Sequence changes in a minibinder against a Bacteroidaceae glycosyl transferase domain

The target was a glycosyl transferase family 1 domain-containing protein from Bacteroidaceae.

Target sequence: MNKKKICWITPDCFIDCDLNYFNMHEILKHYDIHWIVLFSRNNRFKESDFEQIKKENTNLTIEFFRFNYKMRNPKNVLINIRIGKAIKRQAPDIIYMNYSIYSPWELPMFYLLPKRHYIQTAHQGEAHIGMGHKKLLNVLRRLVYSRVKYVNMFSKSQAGLFQKHFPNSKIFKIPLALKDFGIPTIVKPKDGIIRFLSFGTINYAKNIDLLIDAACVLYDKGYRNFRVSINGMCKDWSFYQTKIKYPELFDIDIRSIDNSEIANLFASADYFVQPYRVVSQSGPTKISFNYNLPIIASNLPGFSDEILENVNGYLFEPGNVNDLVRVMASAIDTYTCDYSKLKASMAEHTERYYSAEKIASQYIEMFDEVLCR

Starting binder: MSILEKIKAELKSQRIMPQNFIELFDLMFEQTRNDPDMSEKEKKAMIKILKGLKKVAKKKLKFVQFLERLVN

Modelled complex:
Amino acid sequence: MNKKKICWITPDCFIDCDLNYFNMHEILKHYDIHWIVLFSRNNRFKESDFEQIKKENTNLTIEFFRFNYKMRNPKNVLINIRIGKAIKRQAPDIIYMNYSIYSPWELPMFYLLPKRHYIQTAHQGEAHIGMGHKKLLNVLRRLVYSRVKYVNMFSKSQAGLFQKHFPNSKIFKIPLALKDFGIPTIVKPKDGIIRFLSFGTINYAKNIDLLIDAACVLYDKGYRNFRVSINGMCKDWSFYQTKIKYPELFDIDIRSIDNSEIANLFASADYFVQPYRVVSQSGPTKISFNYNLPIIASNLPGFSDEILENVNGYLFEPGNVNDLVRVMASAIDTYTCDYSKLKASMAEHTERYYSAEKIASQYIEMFDEVLCR
Amino acid sequence: MSILEKIKAELKSQRIMPQNFIELFDLMFEQTRNDPDMSEKEKKAMIKILKGLKKVAKKKLKFVQFLERLVN
């Protein structure tokens, strides 16, 4: 009996989840997959990165598309139509569009595709980008989600919000897969220094200035046995540089971090710090889970859905420098007694809820349910 | 649900789509007028396309509204 075929579409921002999604073998036991991979202008992956998984799986085929224009550019309508035609050519039993529609130039592709067994990923429960852009996005969301029966969302809190706006949709809540960048080649120094890591593009939403301020307060309080590592591209680093009162406290690397460096970066640290002002879901959280690095994060729904106090990390009041100081100080003070227990707790929780087998079973259940309806 | 109720619901659904497209095109007009990265030639071309698209959506809306009046 022929397996049903899924056409699975992955945008640049999720390639690291889907390419490193080693439970693909489990899904391929149940389905044939035609995988459409969308490269951005500055993609971190290349076609050769997919050769091994293709060799290992004869019922997996892969097609690549590259976007050469900014999202708002109307010339994108042509490549989006080509993608839609490529999907239709496959005559798939399920279309899994694994990204949100954010541009009117994607609408012709969307309307070209059959909707009976169509699953649309949505990132946010509602629009929250600036006033004018927000109104446009709200109309796009009505045009798209009023015609889609099946939605997958990575965040339980965002799914609840989405359901209020689209009460007739069936919403699946399959979390982002773990992000695996390979096996670390370094061993963390045994020097008594507790290392707090910041990783990712630095902008206003990431609130790295709060982490800098908190570290300086700890230093003023007499703490000396810790370091803060700040890694990522930043458009206006000079603003953050002015807040660094104690340069010896910080290891700073302001550039785009290659995928090959990420495993060692996370292996070199004790805590991953996400002091964000806003979040819907965090890909870097899944890197931290994969490398078993406990997380200190703002107490926002997008984090508290998956970061549980004393299970896999700690939460602090968003924007509150003194509360971040309290959490970091506690993390330092209790390290000798409690850190190993926290690591073990985190590893158990990650295995239980985010293992390849667990994520694959949820996708298989979703695809089975959609085909039965 | 009665057959008449099913027809009214389908017509409501058919009306909402062109209403949403008209709103989309109006918002795109505003975005285009205020875009600092577009030349005046590019703005004029986009506005012409959007006016054409809006005209089509308005014709669809009027037709659906006519059908709604027939069943009410």

Every structure here, and every gain, loss or lack of effect, was computed rather than measured.

1. The predicted effect of M17Y/L24S was to weaken binding greatly relative to the starting binder, which served as the reference. Both positions lay in helix 1, where Leu24 had nestled among the target's Leu136, Val139, Leu140 and Leu143, while Met17 only grazed its Tyr111, Leu143 and Arg147. The mutant could not be placed reliably on the target. A small polar serine would cover that greasy patch poorly, although the tyrosine may have shared the blame.

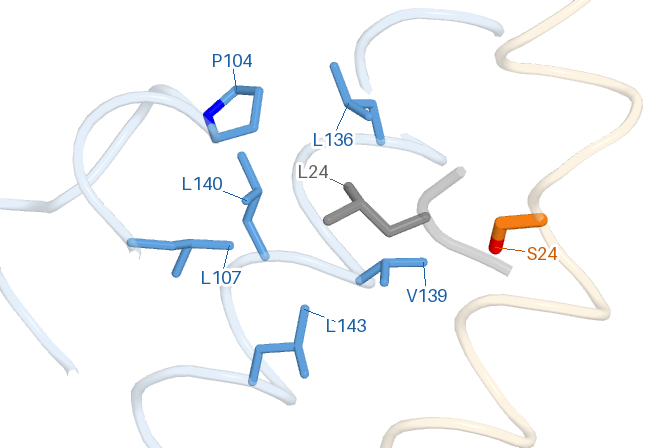
L24S, with the mutant laid onto the reference pose, showing the old side chain in gray, the new one in orange, and target Pro104, Leu107, Leu136, Val139, Leu140 and Leu143 in blue. The close-ups each come from a single predicted structure, whose polar contacts are dashed; the text follows the consensus of the predictions, so the two can differ.

2. L27M/Q31R made predicted binding much weaker. Further along helix 1, Leu27 had rested against target Lys135 and Leu136, and Gln31 had brushed target Arg72, His133 and Leu136. No dependable bound structure emerged, so the new contacts were unknown. An arginine near target Arg72 could have caused repulsion, and a flexible methionine may have fitted less snugly than leucine.

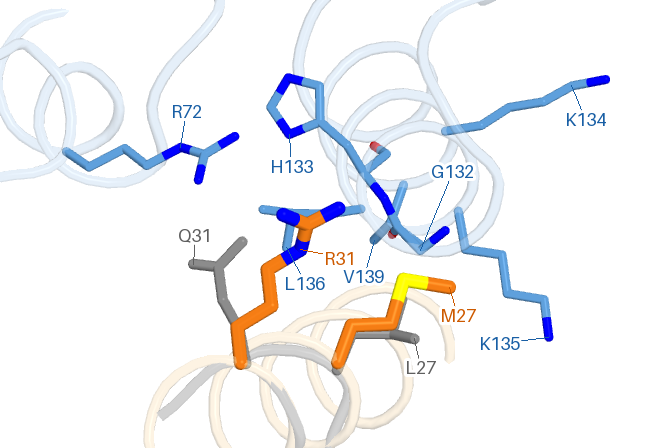
L27M/Q31R laid onto the reference pose, with target Arg72, Gly132, His133, Lys134, Lys135, Leu136 and Val139.

3. Compared with the reference, the binder carrying N20D/F29M showed a gain in predicted affinity. In helix 1, Asn20 had hydrogen-bonded to target Arg142 and leaned on target Leu143. Asp20 lay against both and formed a salt bridge with the arginine, adding a complementary charge with almost no change in size. Binder position 29 had no lasting contact as either residue, so the aspartate was the likelier cause, though it was not tested alone. This mutant became the reference, and both changes were carried forward.

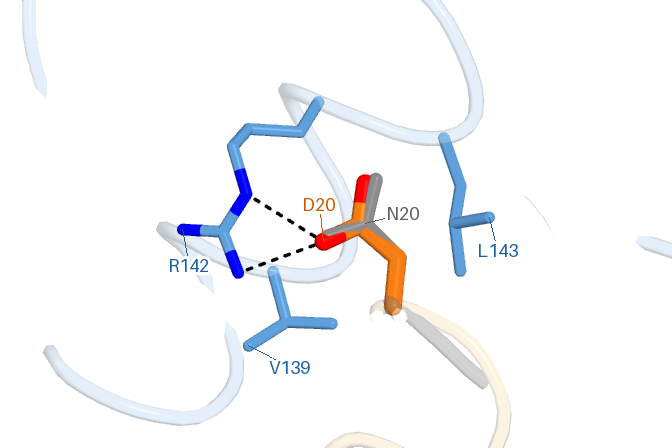
N20D with target Val139, Arg142 and Leu143.

4. The D20R/F21E mutant was predicted to be a far weaker binder than the reference. It gave up the Asp20 salt bridge and the neighboring Phe21 ring, which had sat against target Tyr111 and Leu143. Its position on the target was uncertain, but either change was a plausible culprit: one would bring a positive charge up to target Arg142, and the other would push a carboxylate into a hydrophobic contact.

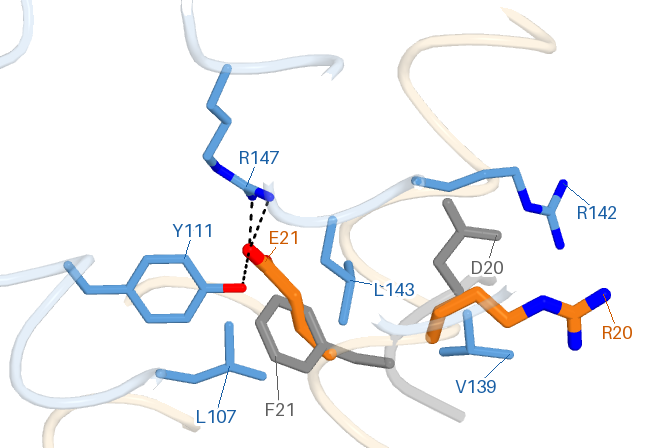
D20R/F21E with target Leu107, Tyr111, Val139, Arg142, Leu143 and Arg147.

5. What F21L/M28Y did to modelled binding was weaken it sharply. In the reference, Phe21 met target Tyr111 and Leu143, while Met28, two helical turns on, met target Pro104 and Trp105. The mutant gave no trustworthy complex. Leucine may have filled less of the ring's space, or the rigid tyrosine may have failed to fit where methionine could bend.

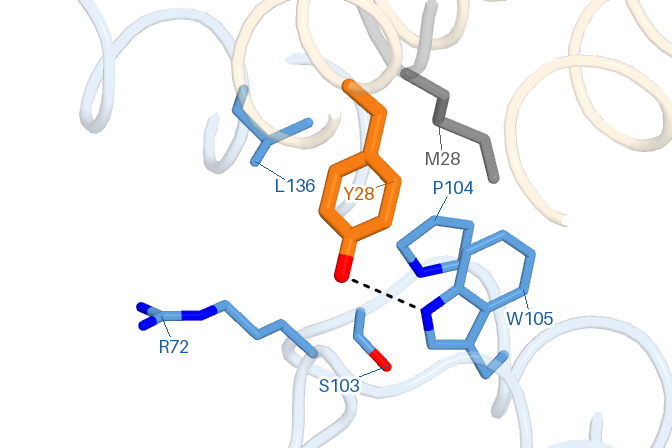
M28Y with target Arg72, Ser103, Pro104, Trp105 and Leu136.

6. F21Y/M28W made computed binding far weaker, again without a reliable placement. Tyrosine added a hydroxyl to the ring that had faced target Tyr111 and Leu143, and tryptophan added bulk where Met28 had met target Pro104 and Trp105. Together with the previous mutant, this suggested that at least one of these positions needed a particular shape as well as hydrophobic character.

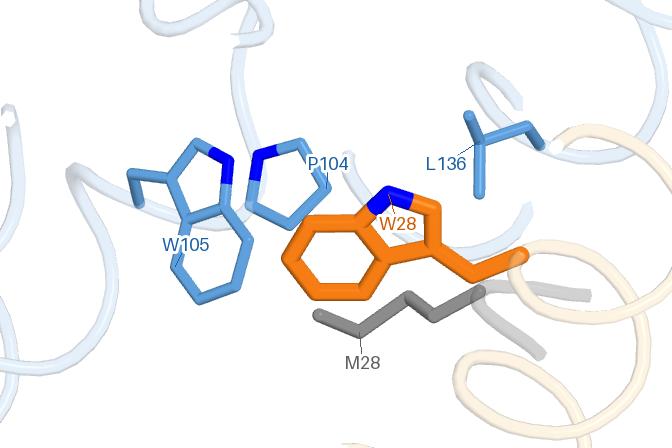
M28W with target Pro104, Trp105 and Leu136.

7. Relative to the reference, the binder with D20L/D37Q showed a loss of predicted affinity. Leu20 still touched target Arg142 and Leu143 but had no charge to offer. In a binder loop, Asp37's salt bridge to target Arg72 gave way to a hydrogen bond from Gln37 to target Lys70. The binder's Glu23 also lost its bridge to target Arg142. New contacts from Met17 to target Leu143 and from Gln31 to target Arg72, including a hydrogen bond to the latter, apparently did not repay the lost charge pairs.

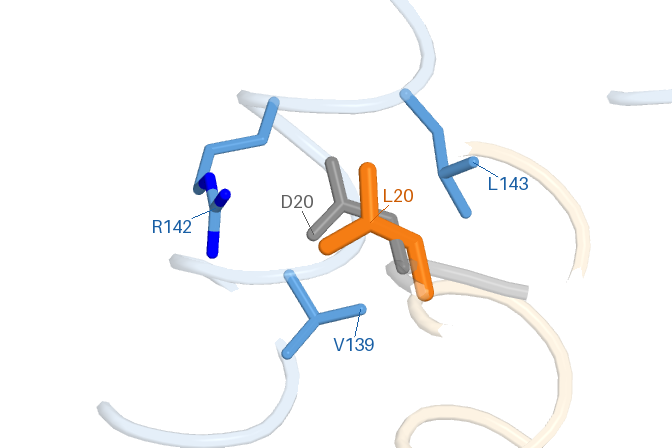
D20L with target Val139, Arg142 and Leu143.

8. The Q31E/I49L mutant was about level with the reference in predicted binding. Where Gln31 had only skimmed the target, Glu31 settled against its His133 and made a hydrogen bond to it. Binder position 49, in helix 2, had no persistent contact before or after. The cost of stripping water from a carboxylate may have cancelled the new bond, and neither change was kept.

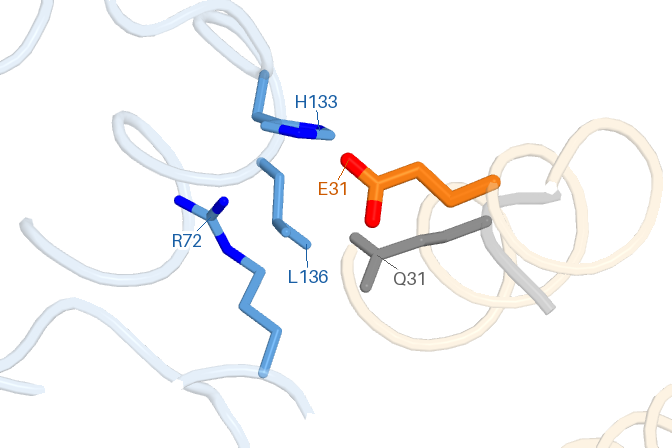
Q31E with target Arg72, His133 and Leu136.

9. The computed effect of L24Y/D37L was to weaken binding greatly. Tyr24 retained Leu24's contacts with target Pro104, Leu136, Val139 and Leu143 and also reached Leu140, while Leu37 reduced the salt bridge with target Arg72 to a glancing touch. The loss could have come from that missing charge pair, from forcing a larger, partly polar ring into an aliphatic patch, or from both.

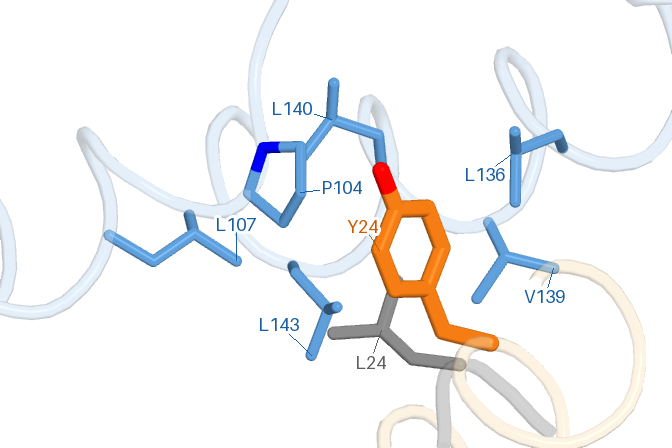
L24Y with target Pro104, Leu107, Leu136, Val139, Leu140 and Leu143.

10. D20S/D37F made predicted binding much weaker. Ser20 stayed against target Leu143 but held Arg142 by a hydrogen bond instead of a salt bridge, and Phe37 lost the link to target Arg72 without finding another partner. As in mutant 7, removing both aspartates was costly, which suggested that neutral side chains were poor substitutes opposite these arginines.

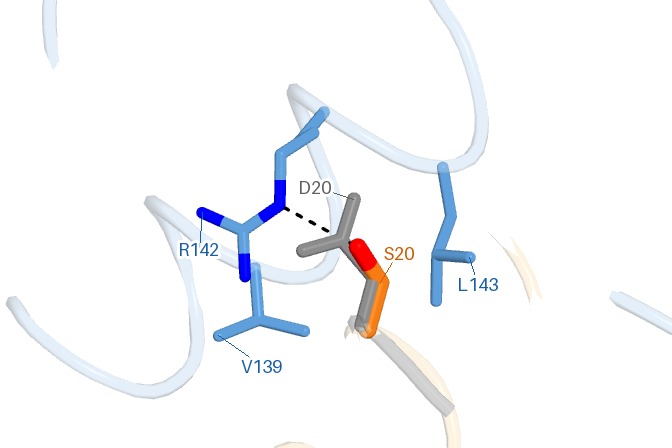
D20S with target Val139, Arg142 and Leu143.

11. Against the reference, the binder carrying E42Q/K51R showed essentially no change in predicted affinity. Neither helix 2 position engaged the target consistently, before or after. That fitted two mild substitutions outside the interface, and the reference stayed as it was.

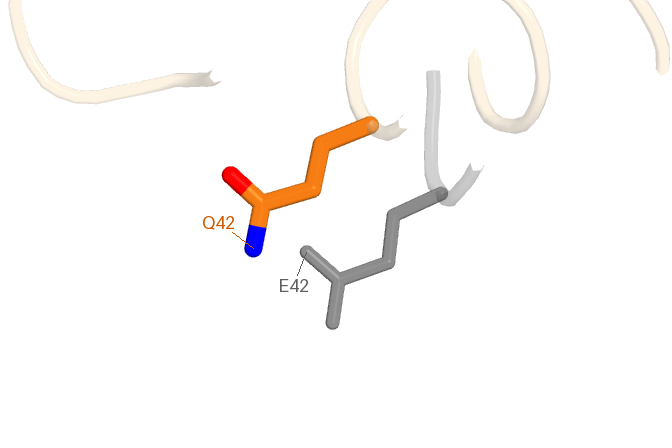
E42Q, with no target residue near enough to be drawn.

12. The E23R/L27F mutant was modelled as a far weaker binder than the reference. Glu23 had lain against target Val139 and paired with Arg142, whereas Arg23 put a like charge beside that arginine. Phe27 touched target Pro104 and Leu136 in place of Lys135 and Leu136. The binder also shifted: its Met17 left target Tyr111 and its Leu24 left target Val139, while its Asp20, Asp35 and Met38 picked up target Val139, Asn73 and Pro74, respectively. Repulsion, the larger ring, or both probably displaced helix 1.

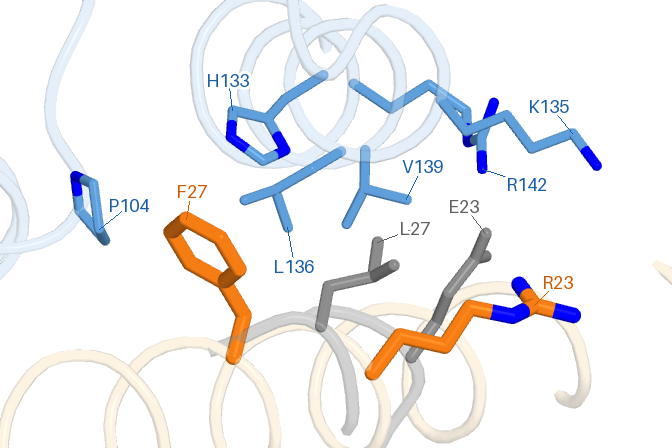
E23R/L27F with target Pro104, His133, Lys135, Leu136, Val139 and Arg142.

13. What M1P/P18F did to predicted binding was strengthen it greatly. Neither position 1, at the binder's N-terminus, nor position 18, in helix 1, held a stable target contact in either version, so the contacts did not explain the gain. Replacing a helical proline may have steadied the binding helix, but the two changes were not separated. Both were kept.

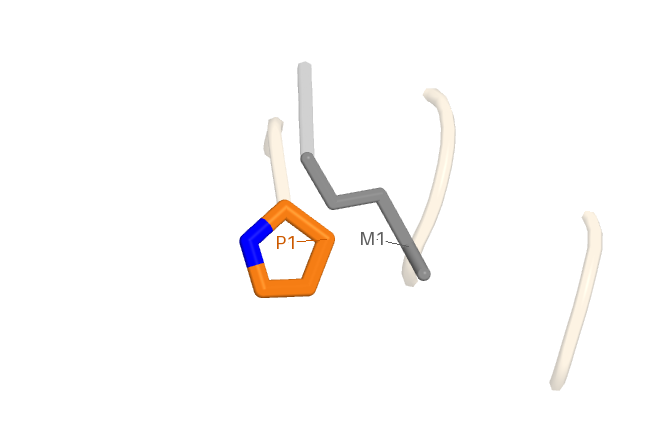
M1P, with the old binder laid onto the new pose and no target residue near enough to be drawn.

The best design overall was mutant 13, which carried M1P/P18F/N20D/F29M and was predicted to bind far better than the start, with a confidently modelled interface.

Final sequence: PSILEKIKAELKSQRIMFQDFIELFDLMMEQTRNDPDMSEKEKKAMIKILKGLKKVAKKKLKFVQFLERLVN

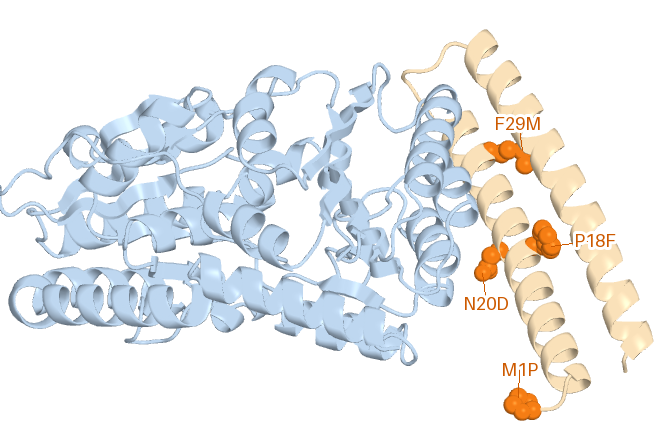
The whole final complex, with the target in pale blue, the binder in pale orange and the side chains that differ from the start as orange spheres.

The predictions favored a helix with a closely fitted hydrophobic face: Phe21 against target Leu107, Tyr111 and Leu143; Leu24 among target Pro104, Leu136, Val139 and Leu143; Leu27 against target Lys135 and Leu136; and Met28 on target Pro104 and Trp105. Around this core, Met17 met target Tyr111 and Arg147, Gln31 met target His133, and Met46 from helix 2 covered target Pro74 and Trp105.

They also favored acidic side chains at binder positions 20 and 23, facing target Arg142. Asp37 looked worth keeping, since every mutant lacking it fared worse, although it was never changed alone and its bridge to target Arg72 was not among the final contacts. Pro1 and Phe18 were favored as a pair. With the caution that all changes came in twos, the things to avoid were positive charges near the target's arginines, polar residues in the hydrophobic face, and aromatic rings in place of the binder's Leu24, Leu27 or Met28.